Tuning a minibinder against a phage protein

The binder covers a long, largely hydrophobic helix face on this phage protein, edged by charged residues, along with a neighbouring patch of aromatic and polar side chains.

Target sequence: MDNVLVSLSEWIKSIIKDTITRLVEIEKDSDHYPELMDVNTTCDFLGIKYATFSDNYRYLKGFPKELPGKKWSKRAIKEWLSNQI

Starting 84-residue minibinder: SREEWAERIARRVSFFISREELLRQLARQAGLPPDGPEPFYEMLGLPETASVREILAEILRRMSDEQFERVVRVFKEAVREVLQ

Co-folded model of the target and the binder:
């Protein structure tokens, strides 16, 4: 049990580090993405699989609403991410 | 408080990991087959309906004070960098 919790502690610290890396990469690559993004482009922009998008973003209260044509605003997503900190 | 920090960290970390990915990593870290999450729910005292956020928060609450303080330090540094 204690060894499992120690391993999980190291893994959680690694996820935090990955989170920072992903956020920096999103900002650096932002200009390569259109202002209106479909599902696939949104997932690519965030660097995640659809399952993560579905679990943690798409239907979360407060996440930018889906626009006509099944699109999401890049600007709105970036603002939302910065407000989550 | 420790509970507030655990929830805060769990909320943030859960943005980039799916439930499937979380359970797979827990199984890997525990050295168990990746096809059955029930032992982790039983270990953590959580219902099988627990969210990714709730699972992570419980793990953080069970850490030793020393490990938790290190996690909080990493998180604070990360938040500071994002906000600049």
């Amino acid at each position: 049990m204690d060894n499992v919790l120690v391993s999980l502690s190291e893994w959680i610290k690694s996820i935090i580090k990955d989170t920072i890396t992903r956020l920096v990469e999103i900002e650096k690559d932002s200009d390569h993405y259109p202002e209106l993004m479909d599902v696939n482009t949104t997932c690519d922009f965030l660097g995640i699989k659809y399952a993560t998008f579905s679990d943690n973003y798409r239907y979360l209260k407060g996440f930018p609403k889906e626009l006509p044509g099944k699109k999401w605003s890049k600007r709105a997503i970036k603002e939302w991410l910065s407000n989550q900190i | 408080s420790r509970e507030e920090w655990a929830e805060r960290i769990a909320r943030r970390v859960s943005f980039f990991i799916s439930r499937e990915e979380l359970l797979r990593q827990l199984a890997r870290q525990a050295g168990l087959p990746p096809d059955g999450p029930e032992p982790f729910y039983e270990m953590l005292g959580l219902p099988e309906t627990a969210s990714v956020r709730e699972i992570l928060a419980e793990i953080l609450r069970r850490m030793s004070d020393e490990q938790f303080e290190r996690v909080v330090r990493v998180f604070k540094e990360a938040v500071r960098e994002v906000l600049q």

The structures and binding effects below are all computed, so treat them as plausible estimates rather than measurements. Mutations are always on the binder, and each variant is built on and compared with the baseline, the best design so far.

1. p.Glu21Arg changes a helix 2 residue with no steady target contact, and p.Ile59Leu changes one in helix 4 that rests on target Leu8 and Ile12. If both are applied, binding is predicted to go down. No reliable pose emerges, so contacts cannot explain the loss.

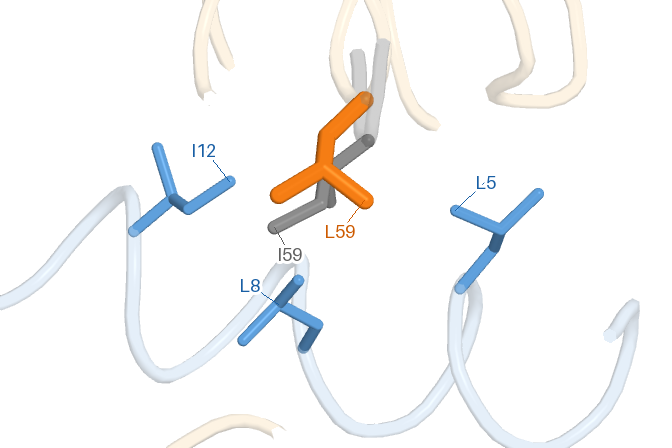
p.Ile59Leu beside target Leu5, Leu8 and Ile12, with the old side chain gray, the new one orange and the target's residues blue. The close-ups each come from a single predicted structure, whose polar contacts are dashed; only those that persist from model to model count as bonds in the text.

2. p.Phe75Tyr adds a hydroxyl to a helix 5 ring touching target Ile16. Predicted affinity increases, making this the baseline. The tyrosine reaches target Ile20 too, and binder Glu81 gains a salt bridge to target Lys17. The longer side chain probably seats helix 5 better.

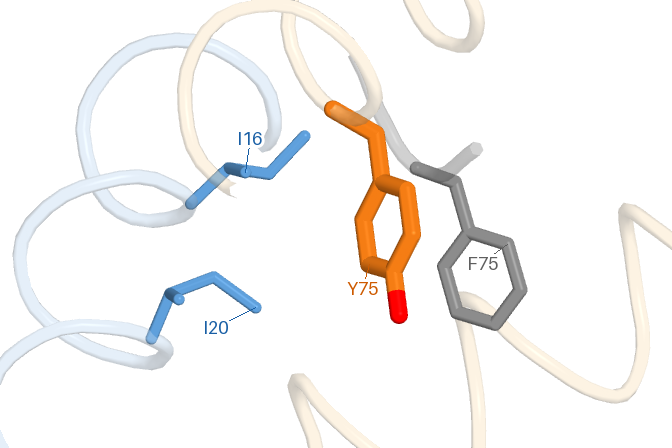
p.Phe75Tyr with target Ile16 and Ile20.

3. p.Ile17Arg replaces a loop residue against target Trp11 and Ile15, while p.Arg70Glu reverses a helix 5 charge grazing target Lys13. With these, modelled binding holds steady, and the baseline stays. The new residues form salt bridges to target Asp18 and Lys13, respectively. However, binder Arg17 leaves the tryptophan and sits near target Arg22, which may cancel any benefit.

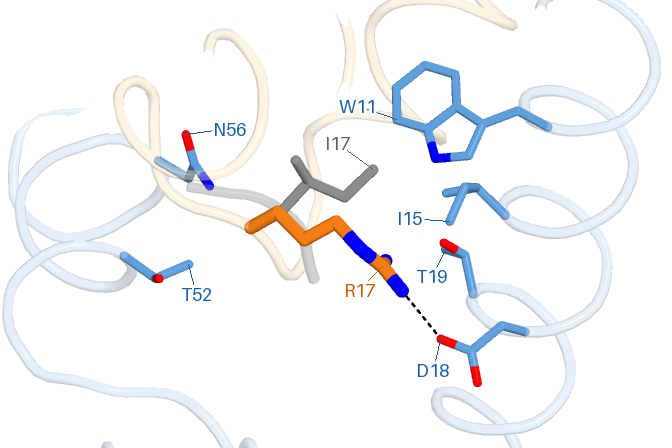
p.Ile17Arg with target Trp11, Ile15, Asp18 and Asn56.

4. p.Phe15Leu alters a helix 1 residue against target Leu23, Tyr57, Trp80 and Gln84. In helix 2, p.Gln25Glu alters a contact with target Trp11, and p.Gln29Glu one with target Ser7 and Leu8. The predicted outcome is a large gain, and all three carry forward. Binder Leu15 keeps the hydrophobic partners but drops target Gln84. The glutamates pack as before, minus a hydrogen bond to target Ser7, and binder Glu21 pairs with target Lys49. Leucine may fit its pocket more comfortably, though no mutation is isolated.

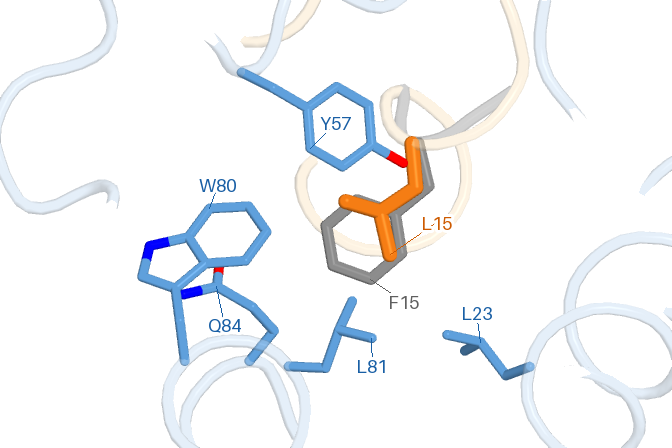
p.Phe15Leu with target Leu23, Tyr57, Trp80 and Gln84.

5. p.Ser18Leu changes a loop residue lying on target Ala51 and Thr52, with a backbone hydrogen bond to the latter. It comes with p.Arg19Glu, where the backbone bonds to target Asp55, and p.Arg70Ile, beside target Lys13. If these are applied, binding is expected to fall sharply. Both hydrogen bonds vanish, as does the salt bridge to target Lys49, and binder Glu19 and Ile70 find no steady partner. A disturbed loop is a plausible cause.

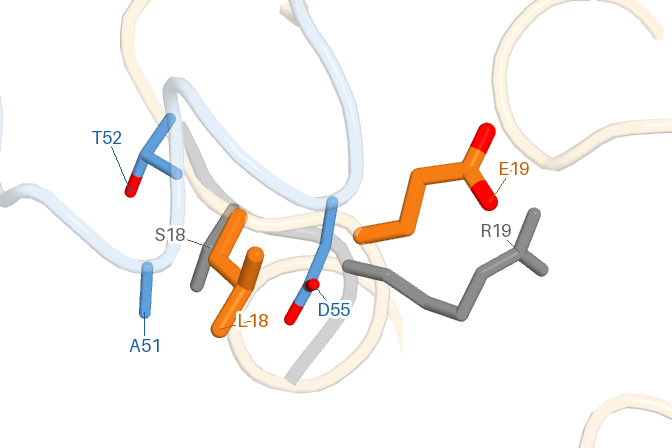
p.Ser18Leu and p.Arg19Glu with target Ala51, Thr52 and Asp55.

6. p.Val13Leu enlarges a helix 1 residue touching target Ile15, and p.Glu25Gln restores the original residue against target Trp11. Computed affinity rises, and both join the baseline. Binder Leu13 spans target Ile12, Ile15 and Thr19, while the glutamine stays on the tryptophan. Fuller hydrophobic packing may outweigh the loss of the salt bridge to target Lys49, though either mutation could contribute.

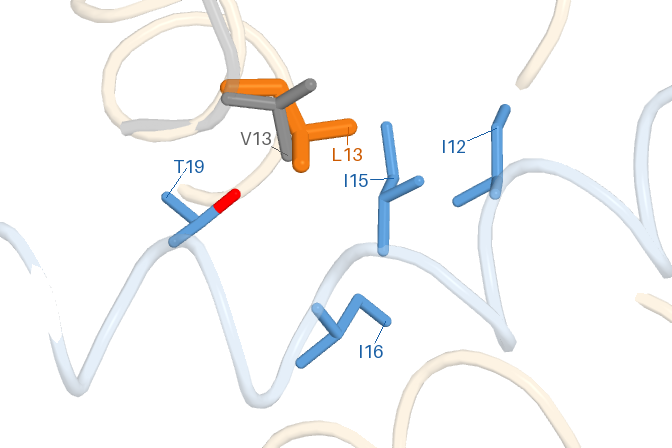
p.Val13Leu with target Ile12, Ile15, Ile16 and Thr19.

7. p.Arg8Met changes a helix 1 residue with no lasting contact, and p.Leu15Phe returns a ring to the pocket of target Leu23, Tyr57 and Trp80. With this pair, predicted binding weakens. The methionine stays unengaged, while the phenylalanine adds target Leu81 and Gln84. Extra contacts need not mean a better fit, and the pocket may prefer leucine, although losing the arginine could also matter.

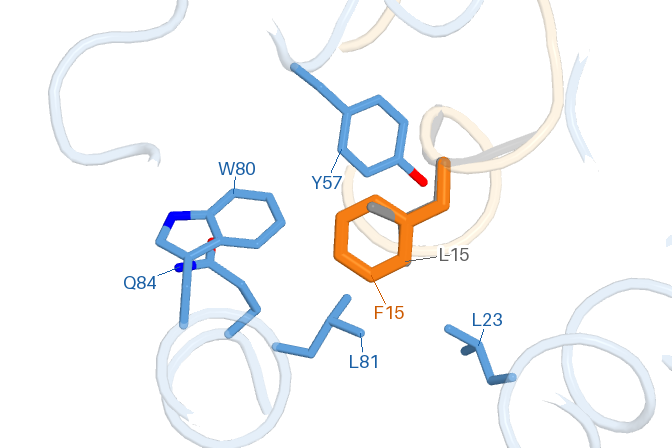
p.Leu15Phe with target Leu23, Tyr57, Trp80, Leu81 and Gln84.

8. In helix 5, p.Tyr75Met replaces the ring on target Ile16 and Ile20, and p.Val82Trp enlarges a residue on target Ile20, Thr21 and Val24. The modelled outcome is a large loss. The methionine no longer reaches target Ile20, and the tryptophan trades target Thr21 for Leu23 and Ile85. Lost ring packing, added bulk or both could unseat the helix.

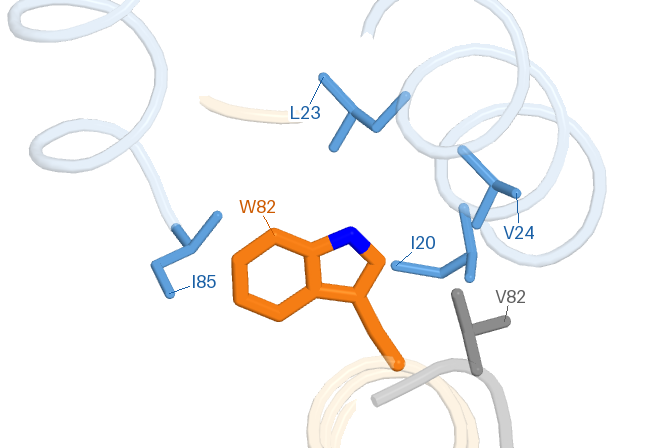
p.Val82Trp with target Ile20, Leu23, Val24 and Ile85, the old binder overlaid on the new pose.

9. p.Gln25Asp sits against target Trp11, p.Glu29Gln against target Ser7 and Leu8, and p.Met43Ile, in helix 3, against target Met1. If all three are made, predicted binding drops. Binder Gln29 exchanges target Ser7 for Trp11, and the other two keep their partners, so the contacts explain little. Aspartate's poor helix propensity is one possible cause.

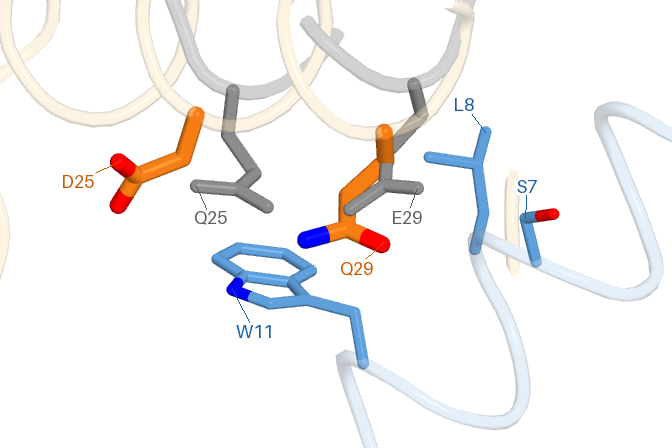
p.Glu29Gln and p.Gln25Asp with target Ser7, Leu8 and Trp11.

10. p.Arg70Glu, alone this time, reverses the positive charge near target Lys13. Predicted affinity roughly matches the baseline, so the arginine stays. The glutamate rests against the lysine without a salt bridge, and the flat result suggests the original repulsion costs little.

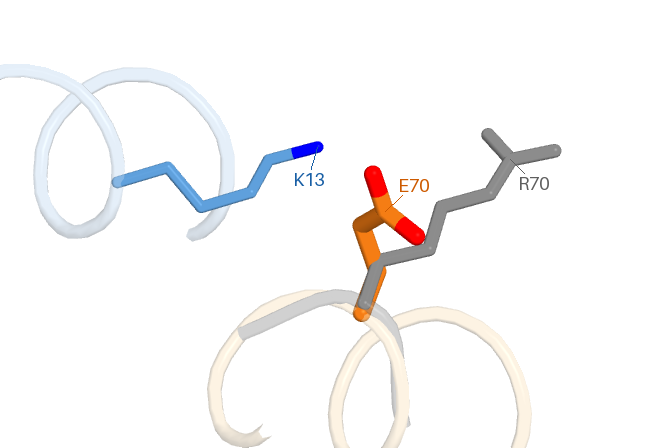
p.Arg70Glu with target Lys13.

11. p.Ala30Val enlarges a helix 2 residue that just brushes target Val4, and p.Tyr75Leu removes the ring spanning target Ile16 and Ile20. With these, computed binding weakens greatly. The valine now lies against target Val4, but the leucine reaches only target Ile16, and helices 1 and 5 lose other contacts. The echo of variant 8 points toward the missing tyrosine, though neither variant isolates it.

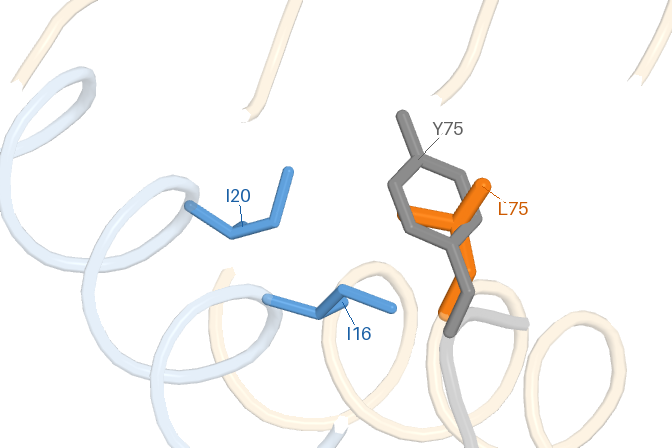
p.Tyr75Leu with target Ile16 and Ile20.

12. p.Val82Ile adds one carbon against target Ile20, Thr21 and Val24. The predicted outcome is a wash, and the valine stays. The isoleucine picks up target Lys17 as binder Ala78 loses it, so packing seems to be redistributed more than improved.

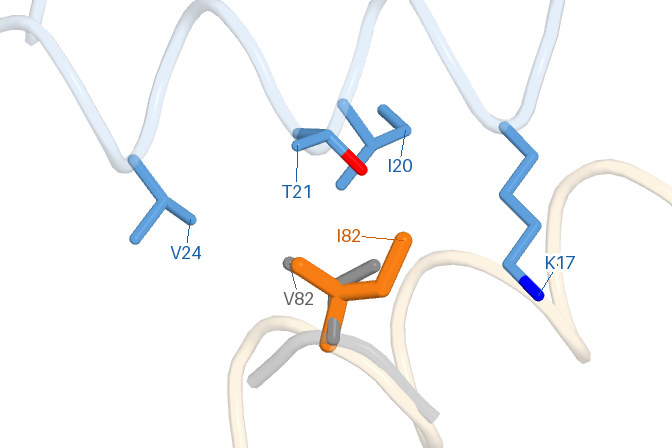
p.Val82Ile with target Lys17, Ile20, Thr21 and Val24.

13. p.Glu29His swaps the acid on target Ser7 and Leu8 for a small ring. If it is applied, binding is expected to stay flat, leaving the baseline unchanged. The histidine keeps both partners and adds target Trp11, so a negative charge appears unnecessary here.

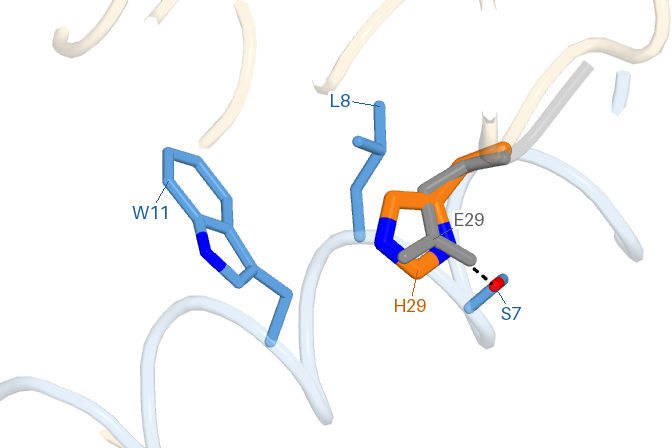
p.Glu29His with target Ser7, Leu8 and Trp11.

14. p.Gln25Asp shortens the side chain on target Trp11, and p.Gln67Glu puts a charge on a helix 5 residue touching target Ser9. Modelled affinity decreases. The glutamate hydrogen-bonds to that serine and forms a salt bridge with target Lys13, but also lies near target Glu10. The aspartate keeps its partner, while binder Glu29 shifts from target Ser7 and Leu8 to Trp11. Charge repulsion or an unsettled helix 2 could be responsible.

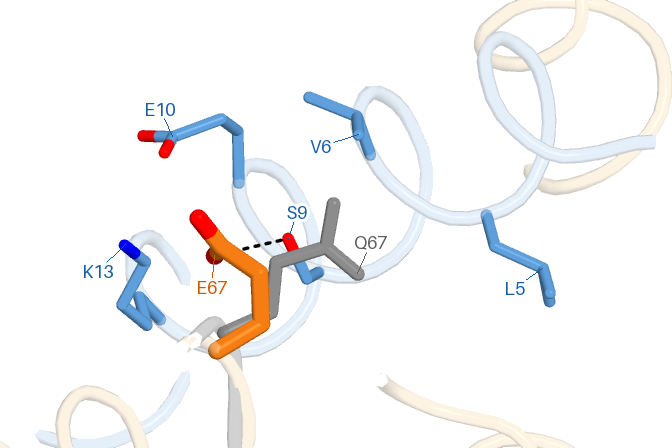
p.Gln67Glu with target Ser9, Glu10 and Lys13.

15. p.Gln25Ile makes the residue on target Trp11 hydrophobic. With it, predicted binding holds steady, and the glutamine is kept. The isoleucine retains the contact and binder Leu56 joins in, so this spot seems to accept polar or nonpolar packing.

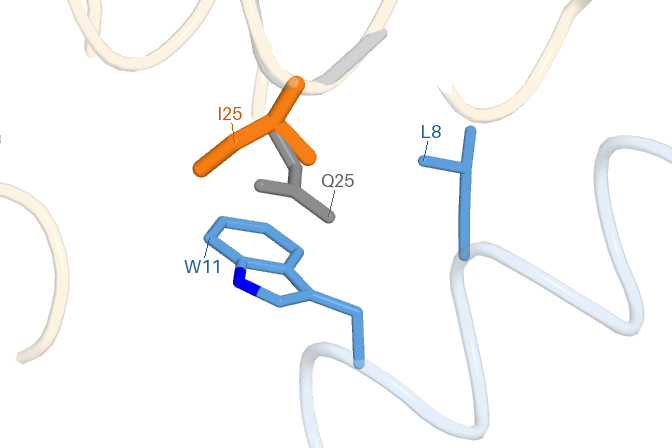
p.Gln25Ile with target Leu8 and Trp11.

16. p.Ser18Thr adds a methyl group at the loop contact with target Ala51 and Thr52, and p.Glu29Met replaces the acid on target Ser7 and Leu8. The computed outcome is a large loss. The methionine adds target Trp11, as histidine did harmlessly. The threonine still packs but loses the backbone hydrogen bond to target Thr52, making the loop the likelier, though unproven, cause.

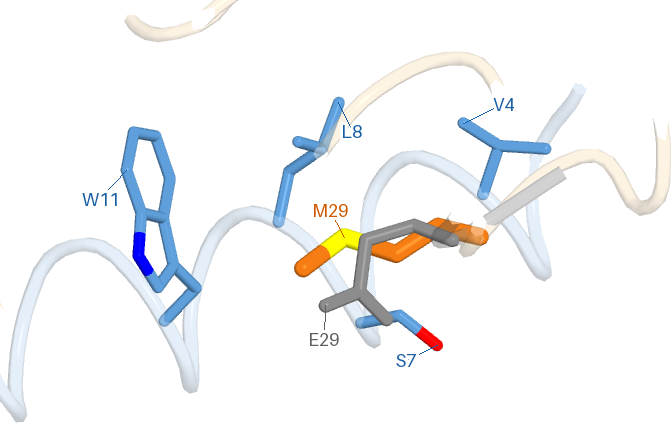
p.Glu29Met with target Val4, Ser7, Leu8 and Trp11.

The best design overall is variant 6, which differs from the start by p.Val13Leu, p.Phe15Leu, p.Gln29Glu and p.Phe75Tyr. It is predicted to bind far better than the starting design, with a confidently modelled interface.

Final sequence: SREEWAERIARRLSLFISREELLRQLAREAGLPPDGPEPFYEMLGLPETASVREILAEILRRMSDEQFERVVRVYKEAVREVLQ

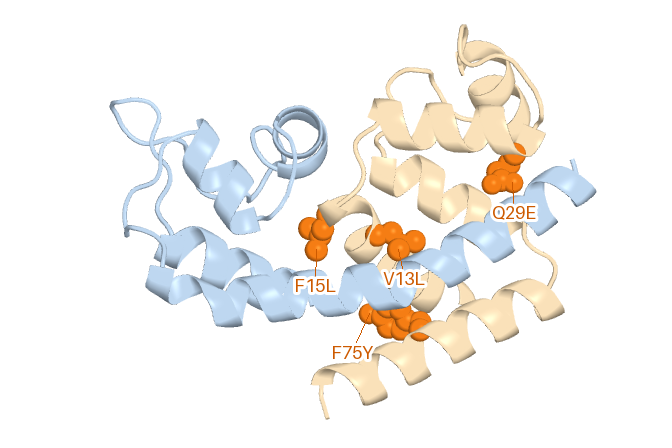
The final complex, with the target pale blue, the binder pale orange and side chains that differ from the start as orange spheres.

For this target, the predictions favor well-fitted hydrophobic packing. The clearest case is binder Tyr75 across target Ile16 and Ile20. With less certainty, since they arrive alongside other mutations, they favor binder Leu13 along the same target helix and binder Leu15 in the pocket of target Leu23, Tyr57 and Trp80. They also favor keeping the backbone hydrogen bonds from binder residues 14 to 19 to target Thr52, Asp55, Asn56 and Tyr57, with a small serine at binder position 18.

Elsewhere on the binder, the predictions accept glutamine or isoleucine at 25, glutamate or histidine at 29, arginine or glutamate at 70, and valine or isoleucine at 82. Judging from combined mutations, they disfavor non-aromatic residues at 75, larger ones at 18, aspartate at 25 and tryptophan at 82. Extra salt bridges along the edge bring no dependable predicted gain.